# Side-chain swaps in a minibinder against a Marinobacter DUF550 protein

The site on this DUF550 domain-containing protein from Marinobacter sp. poses a mixed chemical problem. Nonpolar side chains lie among acidic, basic and amide groups, spread over helices and loops, so a binder must cover greasy surface without stranding polar atoms. All structures and binding effects described here come from computation rather than experiment.

Target sequence: MKKQSDMDNALNNFQQRCFEWSVETFGIRGPTGPLQHLKSECEEAIENPEDITEFADMFLLLQDAAARAGHKMSSVYNAAIDKHTVNTKRDWPPAGETNDQGFTEHKK

Starting 69-residue minibinder: SEMEALWAFADTLIENGIAEDDIAFSVRNAARVVLRKEIGSGSEEEKALVEEKAEEIVDQVRKNWRAAQ

Computed backbone of the complex, before any changes:
Amino acid sequence: MKKQSDMDNALNNFQQRCFEWSVETFGIRGPTGPLQHLKSECEEAIENPEDITEFADMFLLLQDAAARAGHKMSSVYNAAIDKHTVNTKRDWPPAGETNDQGFTEHKK
Amino acid sequence: SEMEALWAFADTLIENGIAEDDIAFSVRNAARVVLRKEIGSGSEEEKALVEEKAEEIVDQVRKNWRAAQ
């Protein structure tokens, strides 16, 4: 109970600090800019997956885009928990089968 | 103006069906930035006024959200 509330607060407090800086620096805009930047950052992370700062950069861009779309990071995190539960109950192709982009899609 | 951009931001989130408390969070944070530029933030009195005015904006956004349901 207390630990869940503490995590929600930590996620939202950090998002708030970064979002205020982002709004001050870039203005009040929707999520498209940070999402386009996130696409480019994914390419950098593919080239350097051993560098933790690539994942930190993706996290910062994701949380900024979420804030600009009107989502608290605690809400995003809890939605991810729910989505993971759904994913664990779906049928997936056998291990090792991937699409032409190198990842696995769930069966419909 | 930045204030007009703030209201448009809030309206867009309402139109997109975002949850009331999540909209309030984002709008409050953006409002602080705008209000600090207008009021200042160098004194405790200015900080308090920024928070008070930000909450007034959030209160109106909540009313607008509820009216849109």

Each mutant is built on, and compared with, the parent sequence, meaning the best design up to that point. Swaps are always in the binder.

## 1. L13I

L13, in the binder's first helix, rests against target A69 and G70. Introduced into the binder, L13I gives a predicted affinity that is conserved. Isoleucine reaches both residues, suggesting that either isomer can cover this patch. The parent sequence stays unchanged.

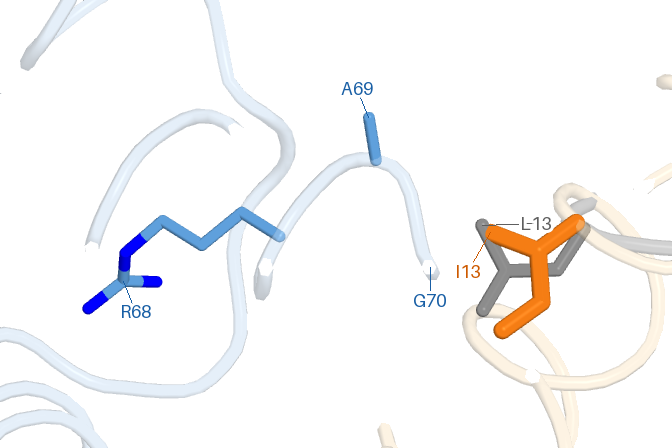
L13I near target R68, A69 and G70, with the old side chain gray, the new one orange and the target's residues blue. Only one of the repeated predictions is pictured each time, with dashes for its possible hydrogen bonds; some don't hold up in repeat predictions, and the text doesn't count them.

## 2. I18L and N29R

Binder loop residue I18 touches target G70 and H71, while N29, in the second helix, meets target Q16 and F19. The mutant is predicted to bind far more loosely than the parent sequence. Both replacements keep those contacts, but binder D22 loses its hold on target H71, K72 and S75. The bulky arginine may displace the helix, although its effect is not isolated.

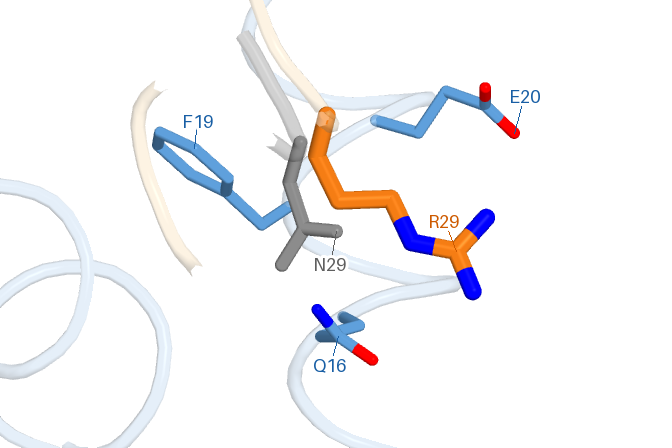
N29R beside target Q16, F19 and E20.

## 3. I18P and I23M

I18 lies against target G70 and H71, and I23, in the second helix, only grazes G70. Carrying I18P and I23M, the modelled complex appears more stable, and this mutant becomes the parent sequence. Proline keeps only the G70 contact, methionine remains peripheral, and binder D22 loses its salt bridge to target K72. These contacts do not explain the gain.

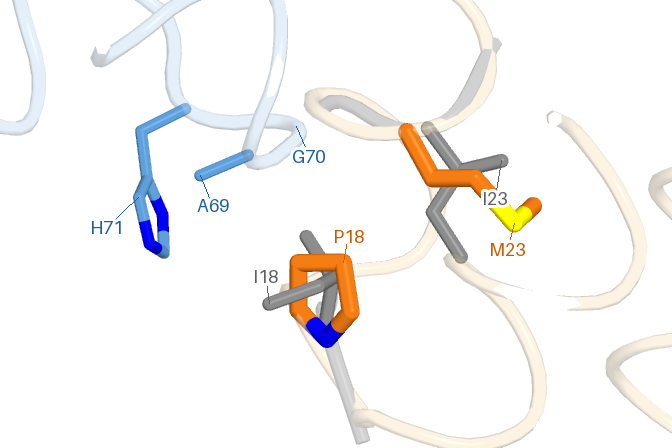
I18P and I23M near target A69, G70 and H71.

## 4. V33E

V33, in the second helix, sits against target E20, V23 and E24. Introducing V33E severely compromises the predicted affinity. The new carboxylate lies close to both target glutamates, so charge repulsion is the likely cause. Valine can cover their nonpolar stems without that penalty.

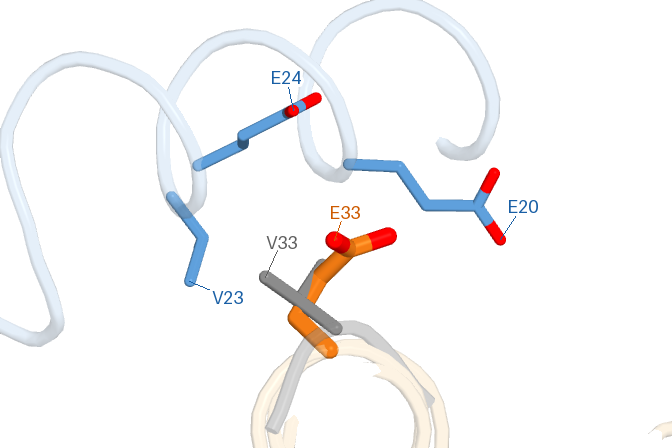
V33E among target E20, V23 and E24.

## 5. E2V and N29K

E2, at the start of the first helix, brushes target I28, and N29 contacts target Q16 and F19. Computed binding is much looser than for the parent sequence. Valine stays marginal, while lysine adds a contact with target E20 but no salt bridge. The contacts offer no clear cause, though a long cation at position 29 again accompanies a large loss.

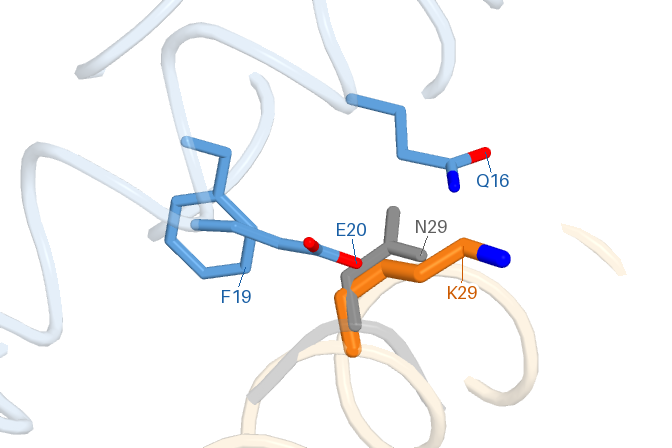
N29K beside target Q16, F19 and E20.

## 6. L13I and K37F

L13 covers target A69 and G70, and K37, in the second helix, lies just within reach of target E24. With both swaps, the complex is predicted to be far less stable. Isoleucine now touches only G70, and phenylalanine finds no steady partner. Since L13I alone was tolerated in an earlier parent sequence, suspicion falls on K37F, which removes a positive charge near an acidic surface.

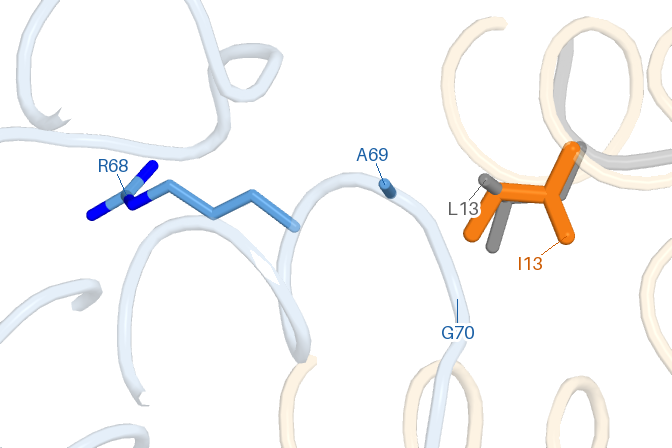
L13I near target R68, A69 and G70.

## 7. D22S and R36K

In the second helix, D22 touches target H71 and hydrogen-bonds to target S75 and the K72 backbone, while R36 forms a salt bridge with target E20. Together, these swaps give a predicted affinity that is sharply reduced. Serine retains only the H71 contact, and lysine scarcely reaches E20. Polar links disappear at both ends of the interface, and either loss could matter.

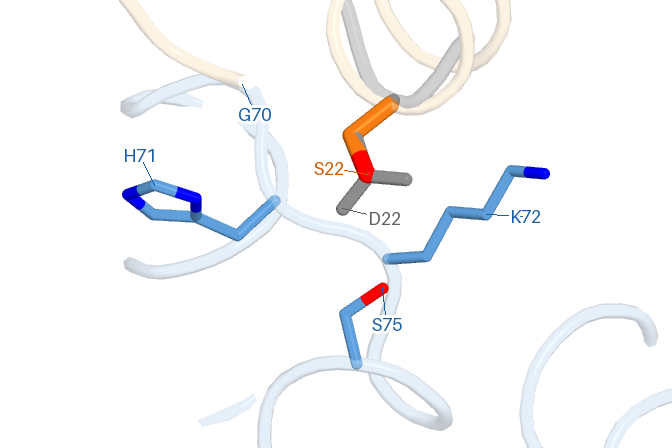
D22S beside target G70, H71, K72 and S75.

## 8. L13V and D22L

L13 adjoins target A69 and G70, and D22 bonds to target K72 and S75. The mutant is expected to bind much more loosely than the parent sequence. No reliable binding geometry emerges, so new contacts cannot be described. Leucine cannot reproduce aspartate's hydrogen bonds, but the shorter valine may also contribute.

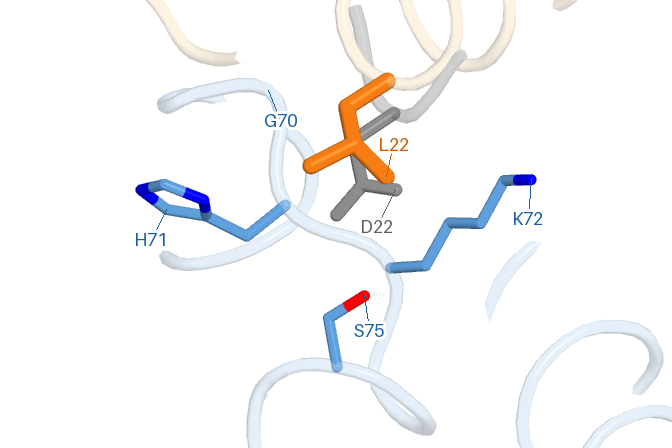
D22L with target G70, H71, K72 and S75.

## 9. F9V and R32K

F9, in the first helix, lies against target I28 and R68, and R32, in the second, pairs with target E20. Carrying both swaps, the modelled complex appears much less stable. Valine keeps I28 but trades R68 for target R29, while lysine only skims target Q16 and E20. Lost aromatic surface and the missing salt bridge are both plausible causes.

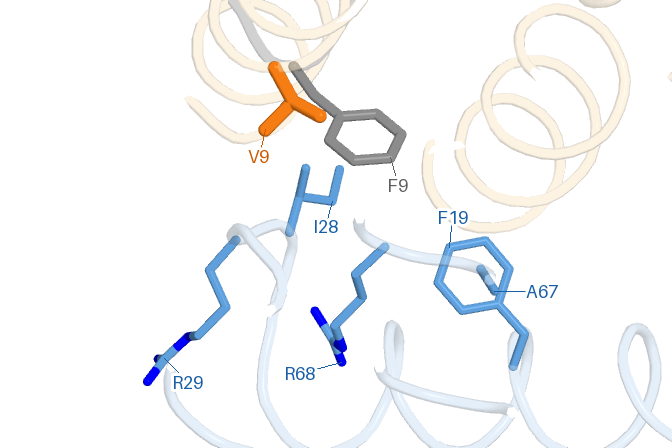
F9V among target F19, I28, R29, A67 and R68.

## 10. F25L

F25, in the second helix, spans target N12, Q16 and K72. Introduced alone, F25L compromises the predicted affinity. Leucine no longer reaches N12, and new contacts elsewhere, including a salt bridge from binder D22 to target K72, do not compensate. A broad ring probably covers these polar side chains better.

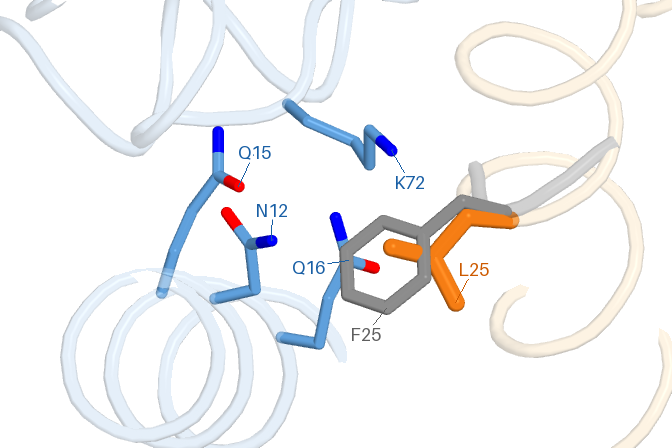
F25L beside target N12, Q15, Q16 and K72.

## 11. S26L and N29D

S26, in the second helix, hydrogen-bonds to the backbone of target A67, and N29 meets target Q16 and F19. Predicted binding is far looser than for the parent sequence. Leucine touches target F19, A67, G70 and H71 but gives up the hydrogen bond. Aspartate bonds to Q16 yet brings negative charge near target E20. Either cost could outweigh the added contacts.

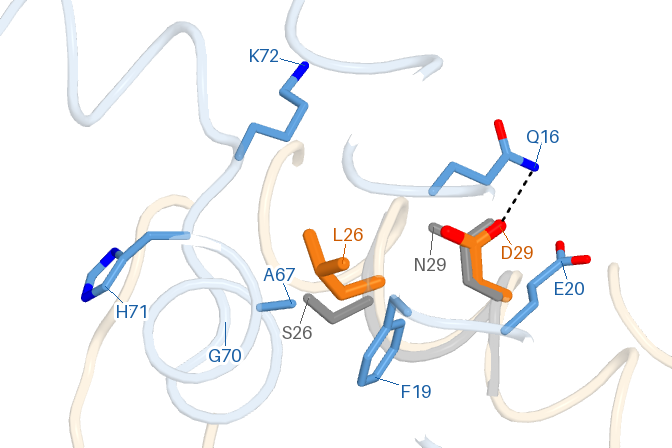
S26L and N29D amid target Q16, F19, E20, A67, G70, H71 and K72.

## 12. S26N and N29G

S26 bonds to the target A67 backbone, and N29 rests on target Q16 and F19. With S26N and N29G, the computed complex appears more stable, and both swaps enter the parent sequence. Asparagine touches target A67 and G70 and bonds to the H71 backbone, while glycine makes little contact. Binder F9 now reaches target F19, and F25 gains a backbone hydrogen bond with target Q16. Removing bulk at position 29 may let the helix settle closer, but neither swap is tested alone.

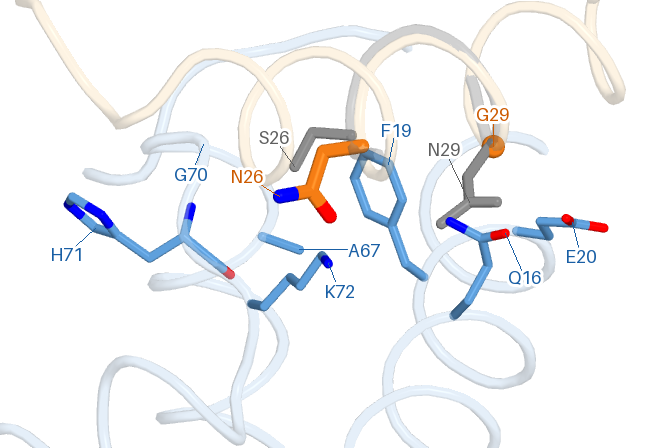
S26N and N29G amid target Q16, F19, E20, A67, G70, H71 and K72.

## 13. F25Q

F25 contacts target N12, Q16 and K72, with a backbone hydrogen bond to Q16. Introducing F25Q lowers the predicted affinity. Glutamine bonds to target Q15 but loses N12 and the Q16 bond, and binder N26 and R32 lose hydrogen bonds to target H71 and Q16, respectively. The ring may help seat its neighbours.

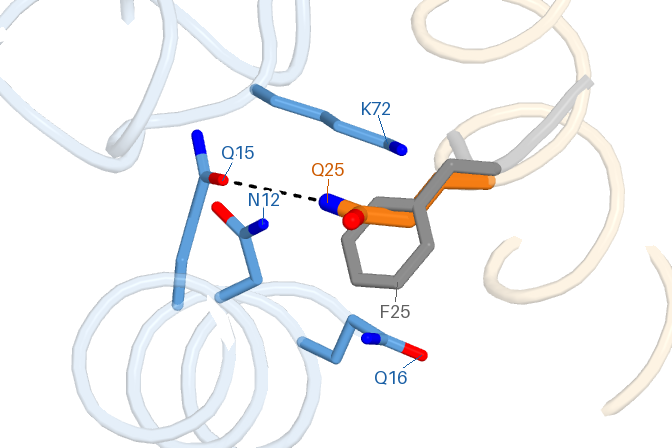
F25Q beside target N12, Q15, Q16 and K72.

## 14. P18I

Loop residue P18 touches target G70. The mutant, which restores the starting isoleucine, is predicted to bind more tightly and becomes the parent sequence. Isoleucine also touches only G70, but binder N26 gains a hydrogen bond to that residue's backbone, perhaps because the binder loop is less constrained. This hints that I23M drove the gain in mutant 3, although the background has since changed.

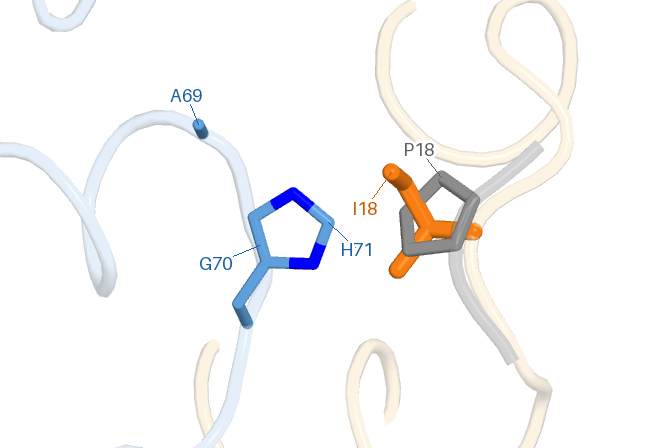
P18I near target A69, G70 and H71.

## 15. F25Q and R36H

F25 covers target N12, Q16 and K72, and R36 pairs with target E20. Carrying F25Q and R36H, the modelled complex appears less stable than with the parent sequence. Glutamine again bonds to target Q15 and misses N12, while the shorter histidine makes no lasting contact. F25Q was already unfavorable alone, so the cost of R36H is uncertain.

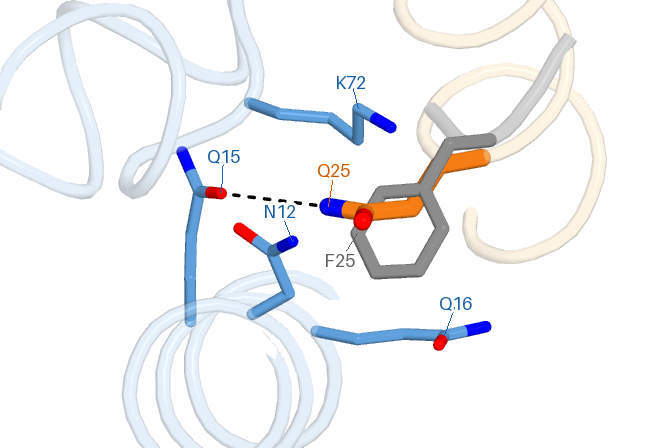
F25Q near target N12, Q15, Q16 and K72.

## 16. F25W and N26T

F25 lies across target N12, Q16 and K72, and N26 bonds to the backbone of target G70 and H71. These swaps give a predicted affinity that is greatly compromised. Tryptophan extends to target Q15 and A67, while threonine touches target F19 and G70 without either backbone bond. Binder F9 and D22 also lose contacts. The missing bonds, crowding by the larger ring, or both may be responsible.

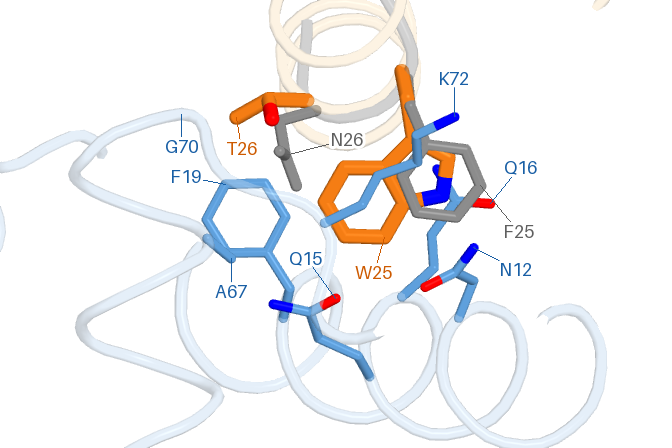
F25W and N26T amid target N12, Q15, Q16, F19, A67, G70 and K72.

## 17. L13Q and R32Y

L13 rests on target A69 and G70, while R32 hydrogen-bonds to target Q16 and forms a salt bridge with E20. Binding is computed to be looser than for the parent sequence. Glutamine keeps only G70, and tyrosine merely grazes E20. Reduced nonpolar cover and lost charge pairing may both contribute.

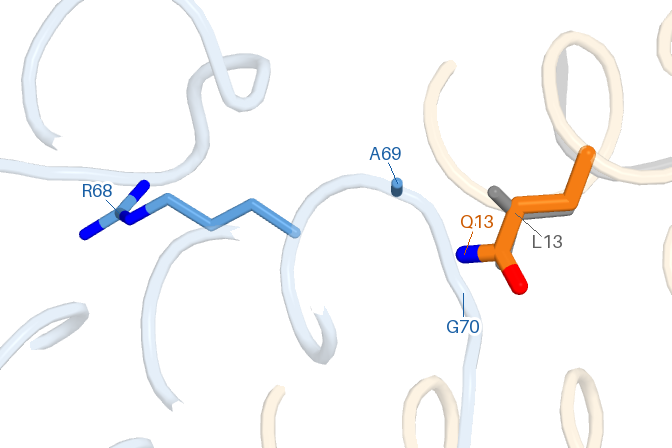
L13Q near target R68, A69 and G70.

## 18. D22T

D22 touches target H71 and K72 and bonds to S75 and the K72 backbone. With D22T, the predicted complex is far less stable. Threonine stays against H71 and K72 but forms neither hydrogen bond. This lone swap suggests that the carboxylate matters, consistent with the serine and leucine mutants.

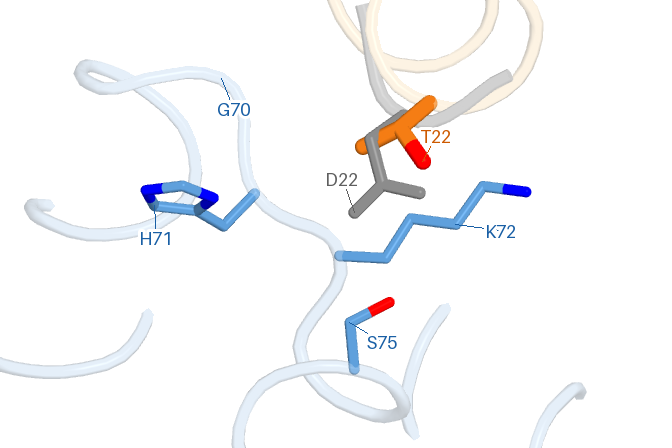
D22T beside target G70, H71, K72 and S75.

## 19. F9Y

F9 sits among target F19, I28 and R68. Introduced into the binder, F9Y leaves the predicted affinity about the same. Tyrosine loses F19 but bonds to the backbone of target A67, apparently an even exchange. The parent sequence is retained.

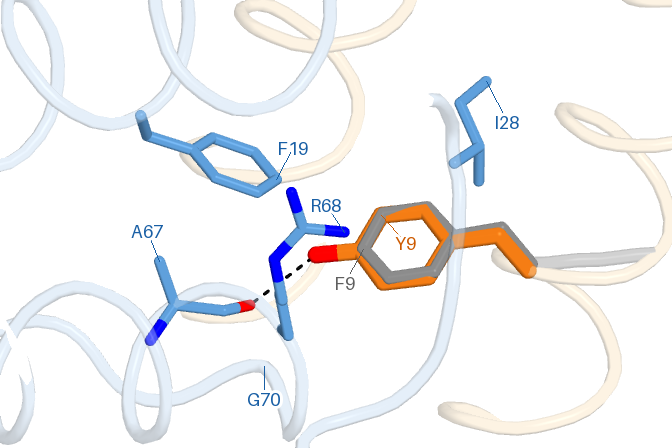
F9Y among target F19, I28, A67, R68 and G70.

## The resulting design and what the target favors

The best design is mutant 14, which differs from the start by I23M, S26N and N29G. It is predicted to bind far better than the starting design, with a confidently modelled interface.

Final sequence: SEMEALWAFADTLIENGIAEDDMAFNVRGAARVVLRKEIGSGSEEEKALVEEKAEEIVDQVRKNWRAAQ

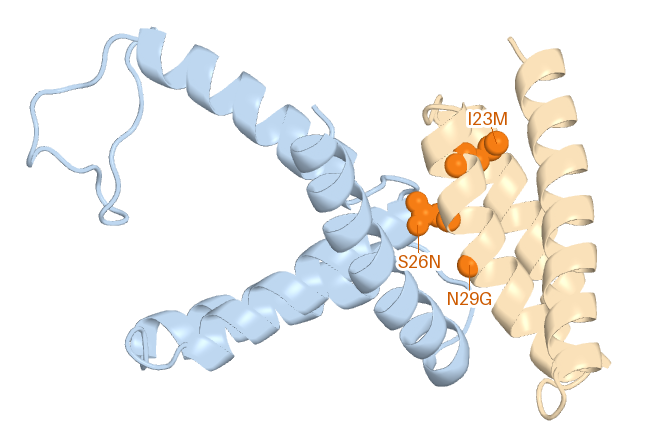
The final complex, with the target pale blue, the binder pale orange and side chains that differ from the start shown as orange spheres.

The predictions favor a second helix that hydrogen-bonds to the target's G70–S75 stretch through binder D22 and N26, with glycine at position 29 accompanying that asparagine. Phenylalanine at binder position 25 is preferred to leucine or glutamine. Near the target's acidic E20 and E24, the models favor uncharged V33 and the long reach of R32 and R36, although the arginines are changed only alongside other swaps.

Nonpolar binder residues complete the interface: A5, L6 and A30 against target I28, phenylalanine or tyrosine at position 9, leucine or isoleucine at 13, and isoleucine rather than proline at 18. M23 is retained without a clear structural explanation.

The predictions argue most directly against an acid at binder position 33 and against removing the carboxylate at 22. Charged residues at 29, and side chains at 26 that give up the bonds to the target backbone, also look unfavorable, though that evidence comes only from paired swaps.